# Reading an interface one change at a time: a minibinder on a RelE/ParE toxin

A glutamate in a loop, with a lysine just before it, gives this site its character: a negative charge and a positive one side by side, both within a binder's reach. The target is a RelE/ParE family toxin from a type II toxin-antitoxin system (Terrabacteria group), a kind of protein normally held in check by a partner antitoxin. The binder is a 90-residue helical minibinder.

Target sequence: MNLKYKVTFSSEAEKNLRKIDRVTARRIFISLEELSNDPFNNPNTKKMKGKEGMIFRLRVGAYRIIYEVLNNELIIFVVRIGPRGDIYK

Starting binder sequence: GVERLYRIVRGLKKRFRELVASGANSPEVRKWAFKARDALAKLTLLAHELEGIEERGKEWSEEKVAEAERLIRAVRKYLEKYREEVEAAQ

This is the structural model for those sequences.
């Protein structure tokens, strides 16, 4: 296993996490660790529509985690964390 | 239209990648690199949102256009600071 991705968080995602209860936040961190080890075979992910960037959403319970895969840097950059819903539709 | 916005985003991402490739790693470089990445990610997501609005046959609100313009200016500012710190570290 030589393709582990580093998970980093935007300033917005960090603020989002502070508003989320500790149990849910722990589930999110566990899910992100799983994603970091196998980002392209996770059944809870979906590539988001859009013409620019490798941007995906990961579902964890009632929450969506929006992240960008920076493949050349082996980084998963978490951009936003929020409840399921139409945040950008 | 949204194609012009995507061209701007791609150009800014190219500038960002070139600075990352320099390998500079001072605390000041890391500060501005993070700010640039953060703003660029927000801009990319906004571009996706604006594309969706356009696909539904709707016009962009003045507020959304202003937000895009603010983010473009922020990314440009952060990339210039980033570039300055990379040069100072060499």
């Amino acid at each position: 296993m030589n393709l582990k991705y580093k998970v980093t968080f935007s300033s917005e995602a960090e603020k989002n996490l502070r508003k989320i209860d500790r149990v849910t936040a722990r589930r999110i961190f566990i899910s992100l660790e799983e994603l970091s080890n196998d980002p392209f075979n996770n059944p809870n992910t979906k590539k988001m529509k859009g013409k620019e960037g490798m941007i995906f959403r990961l579902r964890v319970g009632a929450y969506r985690i929006i992240y960008e895969v920076l493949n050349n840097e082996l980084i998963i950059f978490v951009v936003r964390i929020g409840p399921r819903g139409d945040i950008y539709k | 239209g949204v194609e012009r916005l995507y061209r701007i985003v791609r150009g800014l991402k190219k500038r960002f990648r070139e600075l990352v490739a320099s390998g500079a790693n001072s605390p000041e470089v890391r500060k501005w690199a993070f700010k640039a990445r953060d703003a660029l990610a927000k801009l990319t997501l906004l571009a996706h949102e604006l594309e969706g609005i356009e696909e539904r046959g709707k016009e962009w609100s003045e507020e959304k256009v202003a937000e895009a313009e603010r983010l473009i200016r922020a990314v440009r500012k952060y990339l210039e600071k980033y570039r300055e710190e990379v040069e100072a570290a060499q």

The loop pair is Lys51 and Glu52 of the target. In the starting model, binder helix 1 met it with Glu3, Tyr6, Arg10 and Lys13. Helix 2 ran Phe34, Arg37, Asp38, Ala41, Thr44, Leu45, His48 and Glu51 along Ser10 and Ser11, the strand residues Ile55, Ile66, Leu70, Phe77 and Val79, and the same loop.

The structures and binding outcomes here all came from a structure prediction model; nothing was measured. Each candidate was compared with the parent sequence, meaning the best design so far.

## 1. V9L and R10M

Here was the call for V9L with R10M: binding was predicted down, so the parent sequence stayed. Both positions are on binder helix 1. Val9 had only grazed target Glu52, while Leu9 packed against it. Met10 still packed on Glu52, as Arg10 had, but binder Leu45 lost Ile55. Losing a positive charge beside Glu52 may have outweighed the extra leucine contact.

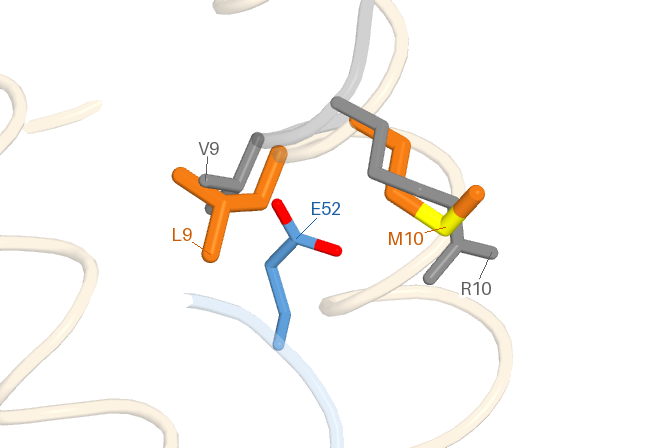
Close-up of V9L and R10M near target Glu52, with old side chains gray, new ones orange and the target blue. Dashes in these pictures mark polar contacts in a single prediction; the description keeps to bonds found in a majority of the models.

## 2. F34L

F34L on the target: probable impairment, by the model's estimate, and the parent sequence was kept. Phe34, on binder helix 2, had rested against target Ser10. The model gave no reliable placement for Leu34, so its contacts cannot be read. Leucine is smaller and has no aromatic ring, which may be why it served less well.

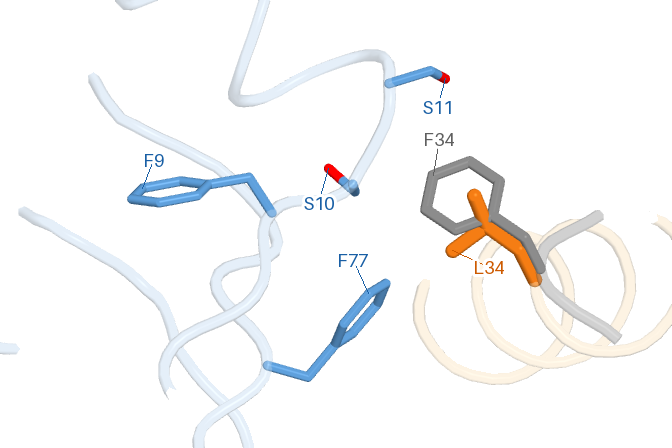
Close-up of F34L with target Phe9, Ser10, Ser11 and Phe77.

## 3. D38I, K42L, L45M and E49S

As far as binding the target went, D38I, K42L, L45M and E49S were together predicted strongly detrimental. The parent sequence stayed. All four sit on binder helix 2. Asp38 had hydrogen-bonded to the side chain and backbone of target Ser11, and Leu45 had packed on Ile55, Ile66 and Val79. Lys42 and Glu49 had made only slight contacts. The new pose was too uncertain to interpret, but isoleucine cannot replace the hydrogen bonds of Asp38's carboxylate, a likely part of the loss.

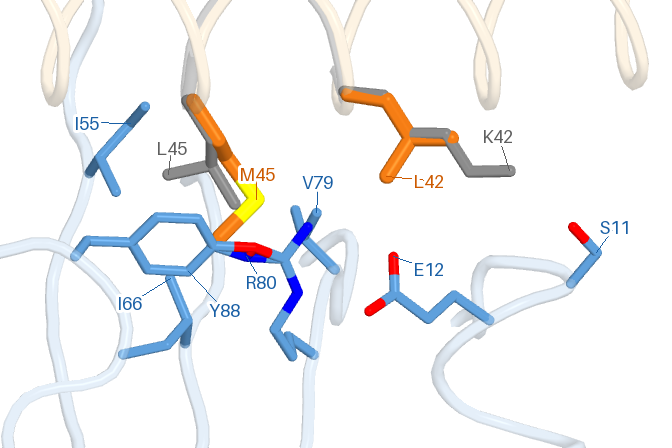
Close-up of K42L and L45M, laid onto the earlier design's pose, with target Ser11, Glu12, Ile55, Ile66, Val79, Arg80 and Tyr88.

## 4. E3W and V9H

Honestly, the E3W and V9H mutant looked like a large step backward in the prediction, and it was set aside. On helix 1, Glu3 of the parent sequence had formed a salt bridge with target Lys51, and Val9 had brushed Glu52. Neither new side chain was placed with confidence. Tryptophan carries no charge to pair with Lys51, which may have contributed; the two changes were not separated.

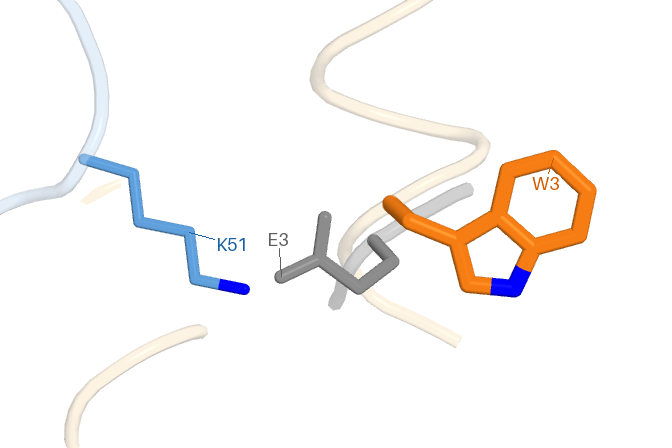
Close-up of E3W with target Lys51.

## 5. R56E

Here was the call for R56E: binding was predicted flat, and the parent sequence was retained. Position 56 is on binder helix 2, but neither Arg56 nor Glu56 held a steady contact with the target. Even a full reversal of charge made little difference, presumably because the side chain had no partner there.

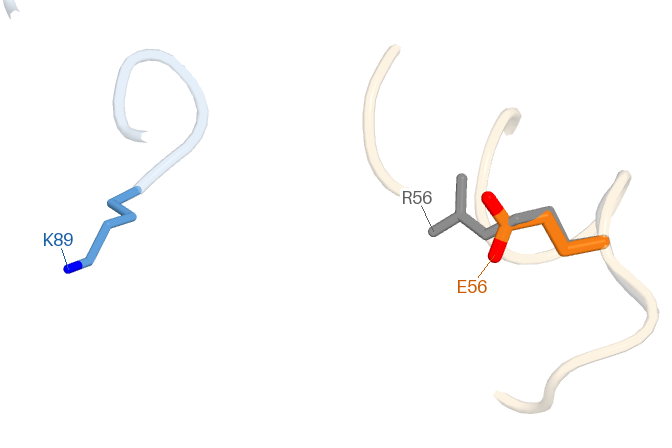
Close-up of R56E with target Lys89.

## 6. F34S, D38Y, L45I and E51V

F34S, D38Y, L45I and E51V on the target: probable severe impairment, as modelled, so the parent sequence stood. These helix 2 positions had supplied packing on Ser10 (Phe34), hydrogen bonds to Ser11 (Asp38), packing on the strands (Leu45), and a hydrogen bond to the backbone of Lys51 (Glu51). The candidate's pose was not dependable. Serine at 34 and valine at 51 removed an aromatic ring and a carboxylate, so lost contacts are a reasonable guess, but no single change can be blamed.

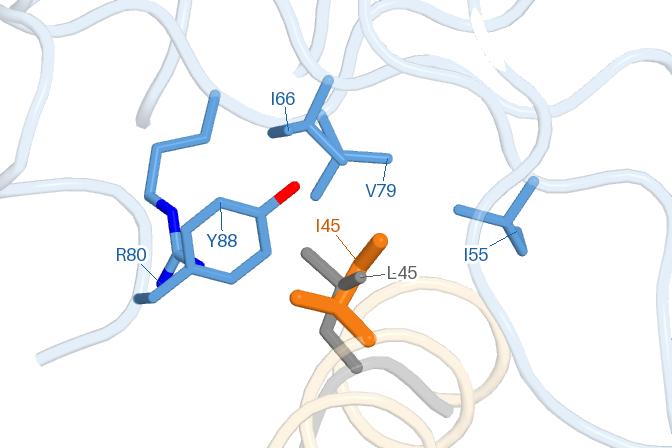
Close-up of L45I with target Ile55, Ile66, Val79, Arg80 and Tyr88.

## 7. E3Q, L45F, H48F and E49K

As far as binding the target went, E3Q, L45F, H48F and E49K were jointly predicted highly detrimental. The parent sequence carried on. His48, on helix 2, had hydrogen-bonded to the backbone of target Lys49 and Glu52 while packing on Gly50 and Ile55. Phenylalanine is aromatic too, but its side chain cannot hydrogen-bond that way, one possible cause. Glu3's salt bridge and Leu45's packing were also altered, and the model settled on no trustworthy arrangement.

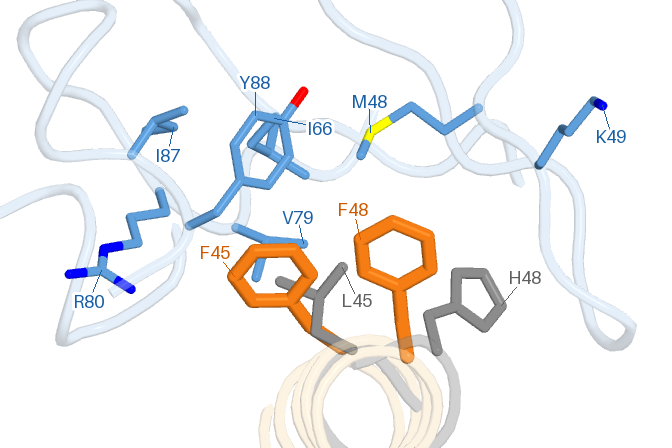
Close-up of L45F and H48F with target Met48, Lys49, Ile66, Val79, Arg80, Ile87 and Tyr88.

## 8. K13R and F16Y

Honestly, the K13R and F16Y mutant looked like a large improvement in the prediction, and it became the new parent sequence. On helix 1, Lys13 had bridged to target Glu52 and Glu68; Arg13 kept only the Glu68 bridge. Phe16 had no steady contact, whereas Tyr16 packed on Glu73 and hydrogen-bonded to it. Nearby, Arg10 gained a salt bridge with Glu52. More polar pairing with the target's acidic residues may explain the gain, though the pair was never split here.

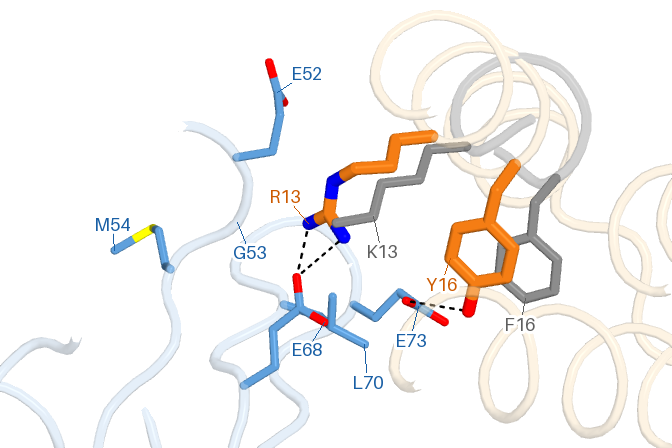
Close-up of K13R and F16Y with target Glu52, Gly53, Met54, Glu68, Leu70 and Glu73.

## 9. Y6F, Y16M, V20A and L45I

Here was the call for Y6F, Y16M, V20A and L45I: binding was predicted sharply down, and the parent sequence remained. Phe6 still packed on target Lys51 and Glu52, but without tyrosine's hydroxyl it lost the hydrogen bond to the Lys51 backbone, a plausible share of the cost. Met16 lost Glu73, and Ala20 barely reached it. Ile45 kept Leu45's contacts and added Tyr88, while Arg13 gained a bridge to Glu52. Those gains evidently did not compensate.

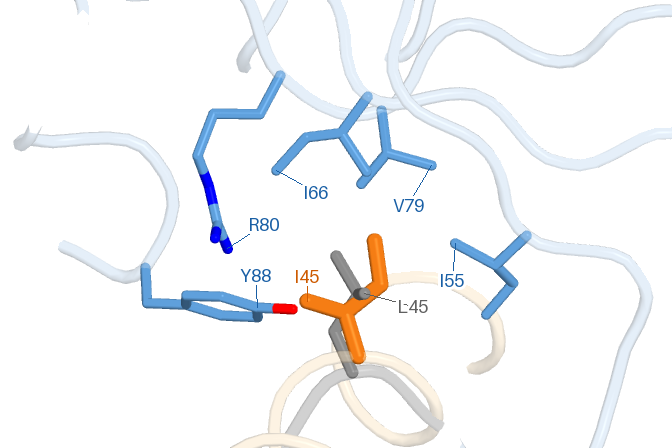
Close-up of L45I with target Ile55, Ile66, Val79, Arg80 and Tyr88.

## 10. A41R

A41R on the target: probable severe impairment, according to the model, and the parent sequence was kept. Ala41 sits mid-helix 2, where it had packed on target Phe77 and Val79. No pose for Arg41 was clear enough to trust. A long, charged side chain probably suits this small, nonpolar contact poorly, and here the change stood alone.

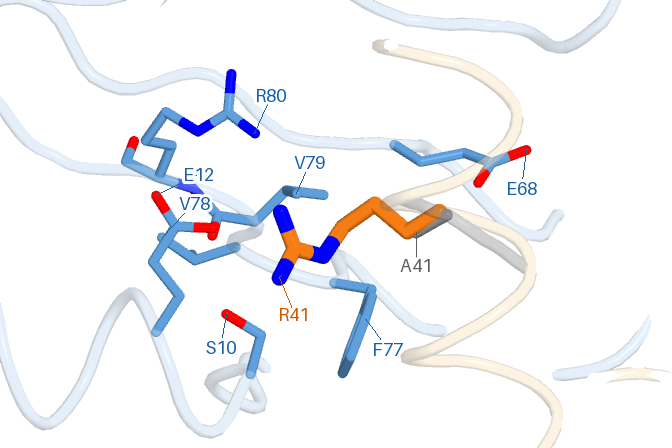
Close-up of A41R, laid onto the earlier design's pose, with target Ser10, Glu12, Glu68, Phe77, Val78, Val79 and Arg80.

## 11. D38E

As far as binding the target went, D38E was predicted beneficial, and it was carried forward into the parent sequence. Asp38 had hydrogen-bonded to both the backbone and side chain of target Ser11. Glu38 kept the backbone bond and also packed on Ser10 and Phe77, while Phe34 gained contact with Phe9. Glutamate retains the carboxylate on a longer side chain, which probably accounts for the added reach.

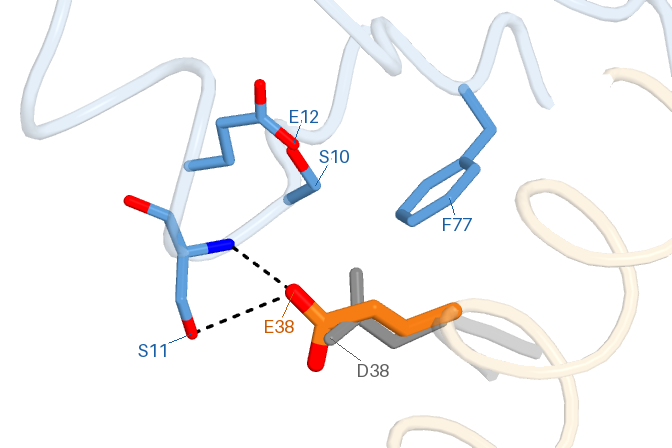
Close-up of D38E with target Ser10, Ser11, Glu12 and Phe77.

## 12. R13N, E38D, H48A and K64H

Honestly, the R13N, E38D, H48A and K64H mutant looked like a large step backward in the prediction, leaving the parent sequence in place. Asn13 lost the salt bridge to target Glu68, and Ala48 lost the backbone hydrogen bonds of His48. Asp38 brought back the older Ser11 contacts without the packing on Ser10 and Phe77. Position 64, on helix 3, touched nothing steadily. New salt bridges from Arg37 to Glu68 and from Glu49 to Arg80 did not rescue it. The shorter, uncharged side chains at 13 and 48 may have mattered, but the shares are unknown.

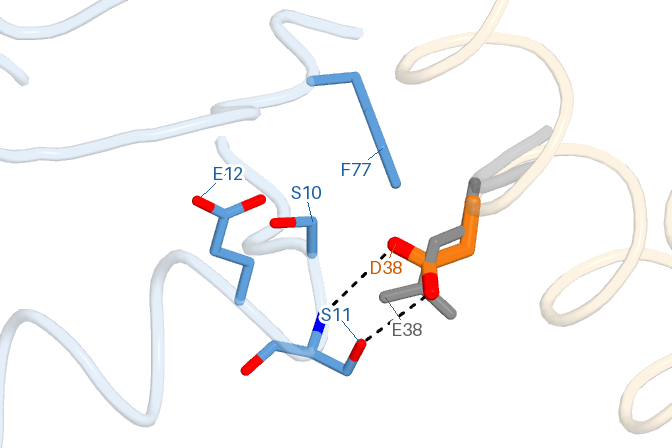
Close-up of E38D with target Ser10, Ser11, Glu12 and Phe77.

## 13. A41S, K42F, E51Y and A88K

Here was the call for A41S, K42F, E51Y and A88K: binding was predicted up, and all four entered the parent sequence. Ser41 hydrogen-bonded to target Glu68 and still packed on Phe77. Phe42 gave up Lys42's salt bridge with Glu12 but packed on Ser10, Glu12, Val79 and Arg80. Tyr51 spread over Lys49, Gly50 and Lys51, where Glu51 had met only Lys51. Position 88 had no steady contact. Larger aromatic surfaces at 42 and 51 may explain the gain, but no change was isolated. Arg37 also switched its salt bridge from Glu73 to Glu68.

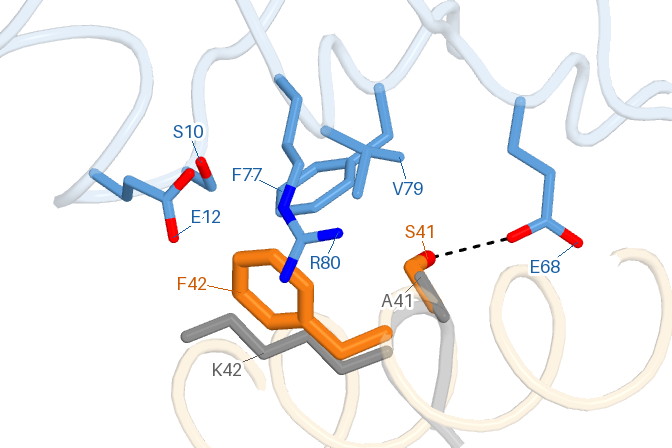
Close-up of A41S and K42F with target Ser10, Glu12, Glu68, Phe77, Val79 and Arg80.

## 14. E38P

E38P on the target: probable severe impairment, the model suggested, so the parent sequence stayed. Glu38 had hydrogen-bonded to target Ser11 and packed on Ser10 and Phe77; Pro38 kept only Phe77. Phe34 lost Ser10 and Arg37 lost Phe77 as well. The missing carboxylate is a likely reason, and this candidate tested the position alone.

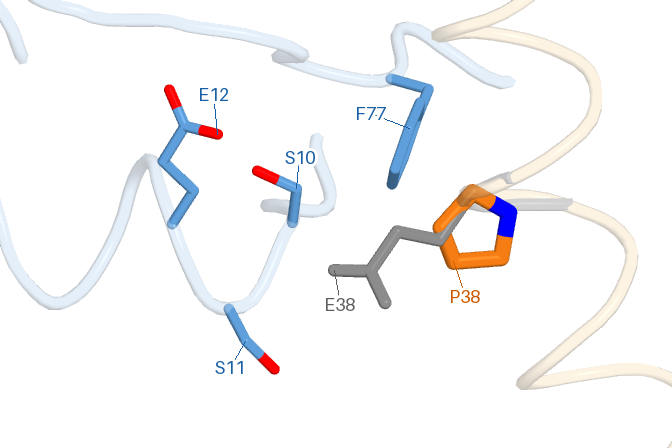
Close-up of E38P with target Ser10, Ser11, Glu12 and Phe77.

## 15. F34R and E55I

As far as binding the target went, F34R with E55I was predicted detrimental, and the parent sequence was retained. Phe34 had packed on target Ser10 and Phe77, but Arg34 made no steady contact. Position 55 had none before or after. Arg13 also lost Glu52, while Tyr16 regained Glu73. Replacing an aromatic ring with a charged chain probably did most to weaken the fit beside Phe77.

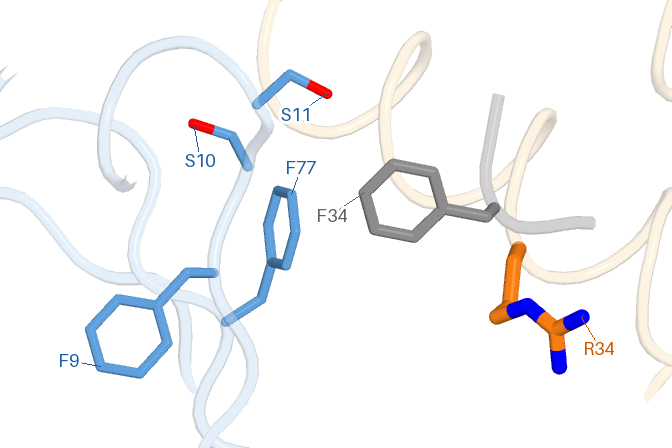
Close-up of F34R with target Phe9, Ser10, Ser11 and Phe77.

## 16. Y16M

Honestly, the Y16M mutant looked like a wash in the prediction, and the parent sequence was left unchanged. By this stage Tyr16 only grazed target Glu73, and Met16 did not touch it steadily. Arg37 moved its salt bridge from Glu68 to Glu73, and Arg13 lost its bridge to Glu52. With so little contact at 16 to begin with, there was probably little to lose.

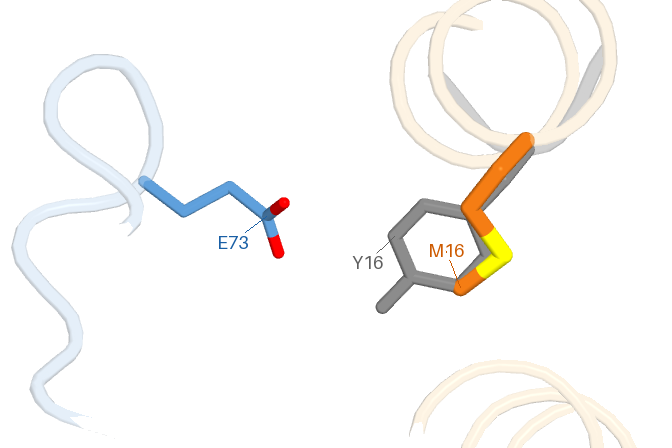
Close-up of Y16M with target Glu73.

## 17. E3W, R10P, R37A and E67L

Here was the call for E3W, R10P, R37A and E67L: binding was predicted sharply down, and the parent sequence held. Pro10 still packed on target Glu52 but lost Arg10's salt bridge. Ala37 kept Phe77 but lost Leu70 and the bridge to Glu68. Positions 3 and 67 had made only faint contacts. Removing two positive charges from an acidic part of the target is the likeliest reason, though the four changes came together.

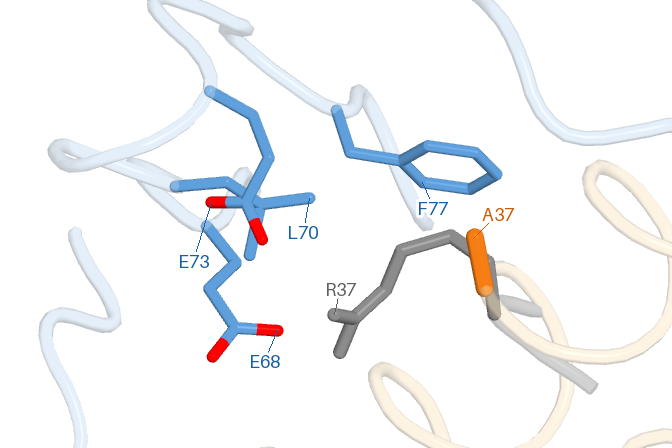
Close-up of R37A with target Glu68, Leu70, Glu73 and Phe77.

## The overall best

The best predicted design was the candidate from section 13, modelled as far stronger than the start. It carried K13R, F16Y, D38E, A41S, K42F, E51Y and A88K.

Final binder sequence: GVERLYRIVRGLRKRYRELVASGANSPEVRKWAFKAREALSFLTLLAHELYGIEERGKEWSEEKVAEAERLIRAVRKYLEKYREEVEKAQ

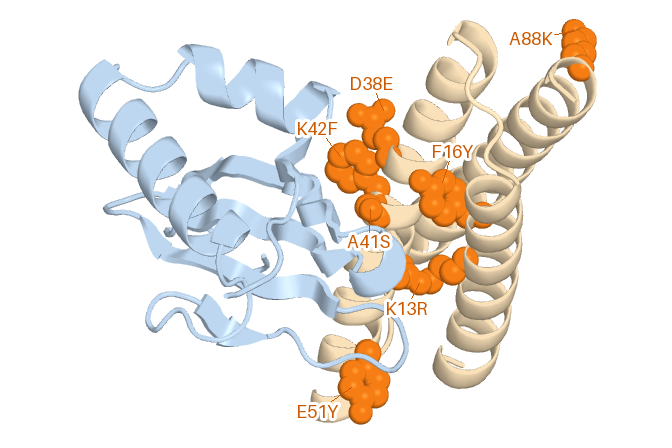
The whole final complex, with the target pale blue, the binder pale orange and the side chains that differ from the start shown as orange spheres.

## What this target wants from a binder

The predictions favor positive charge facing the target's acidic residues: arginine at binder positions 10, 13 and 37, near Glu52 and Glu68. The evidence comes from grouped changes, so each arginine's share is uncertain.

At position 38, they favor a carboxylate that reaches Ser11, with glutamate ahead of aspartate when tested alone; proline there is one to avoid. Position 34 wants an aromatic side chain: leucine alone fared worse, and serine and arginine also lost in combinations. Position 41 should stay small, since arginine alone was sharply unfavorable, while serine appeared in a winning group.

Around the Lys49 to Gly53 loop, tyrosine at 6 and 51 and histidine at 48 combine aromatic packing with polar character. Phenylalanine at 42 covers Val79 and Arg80, and leucine at 45 packs on Ile55 and Ile66. Support for these five is suggestive only, because none was tested alone.

Positions 16 and 56 appear forgiving: Y16M and R56E each made little predicted difference. Effort is better spent where the binder meets the acidic residues, Ser11, Phe77 and the loop.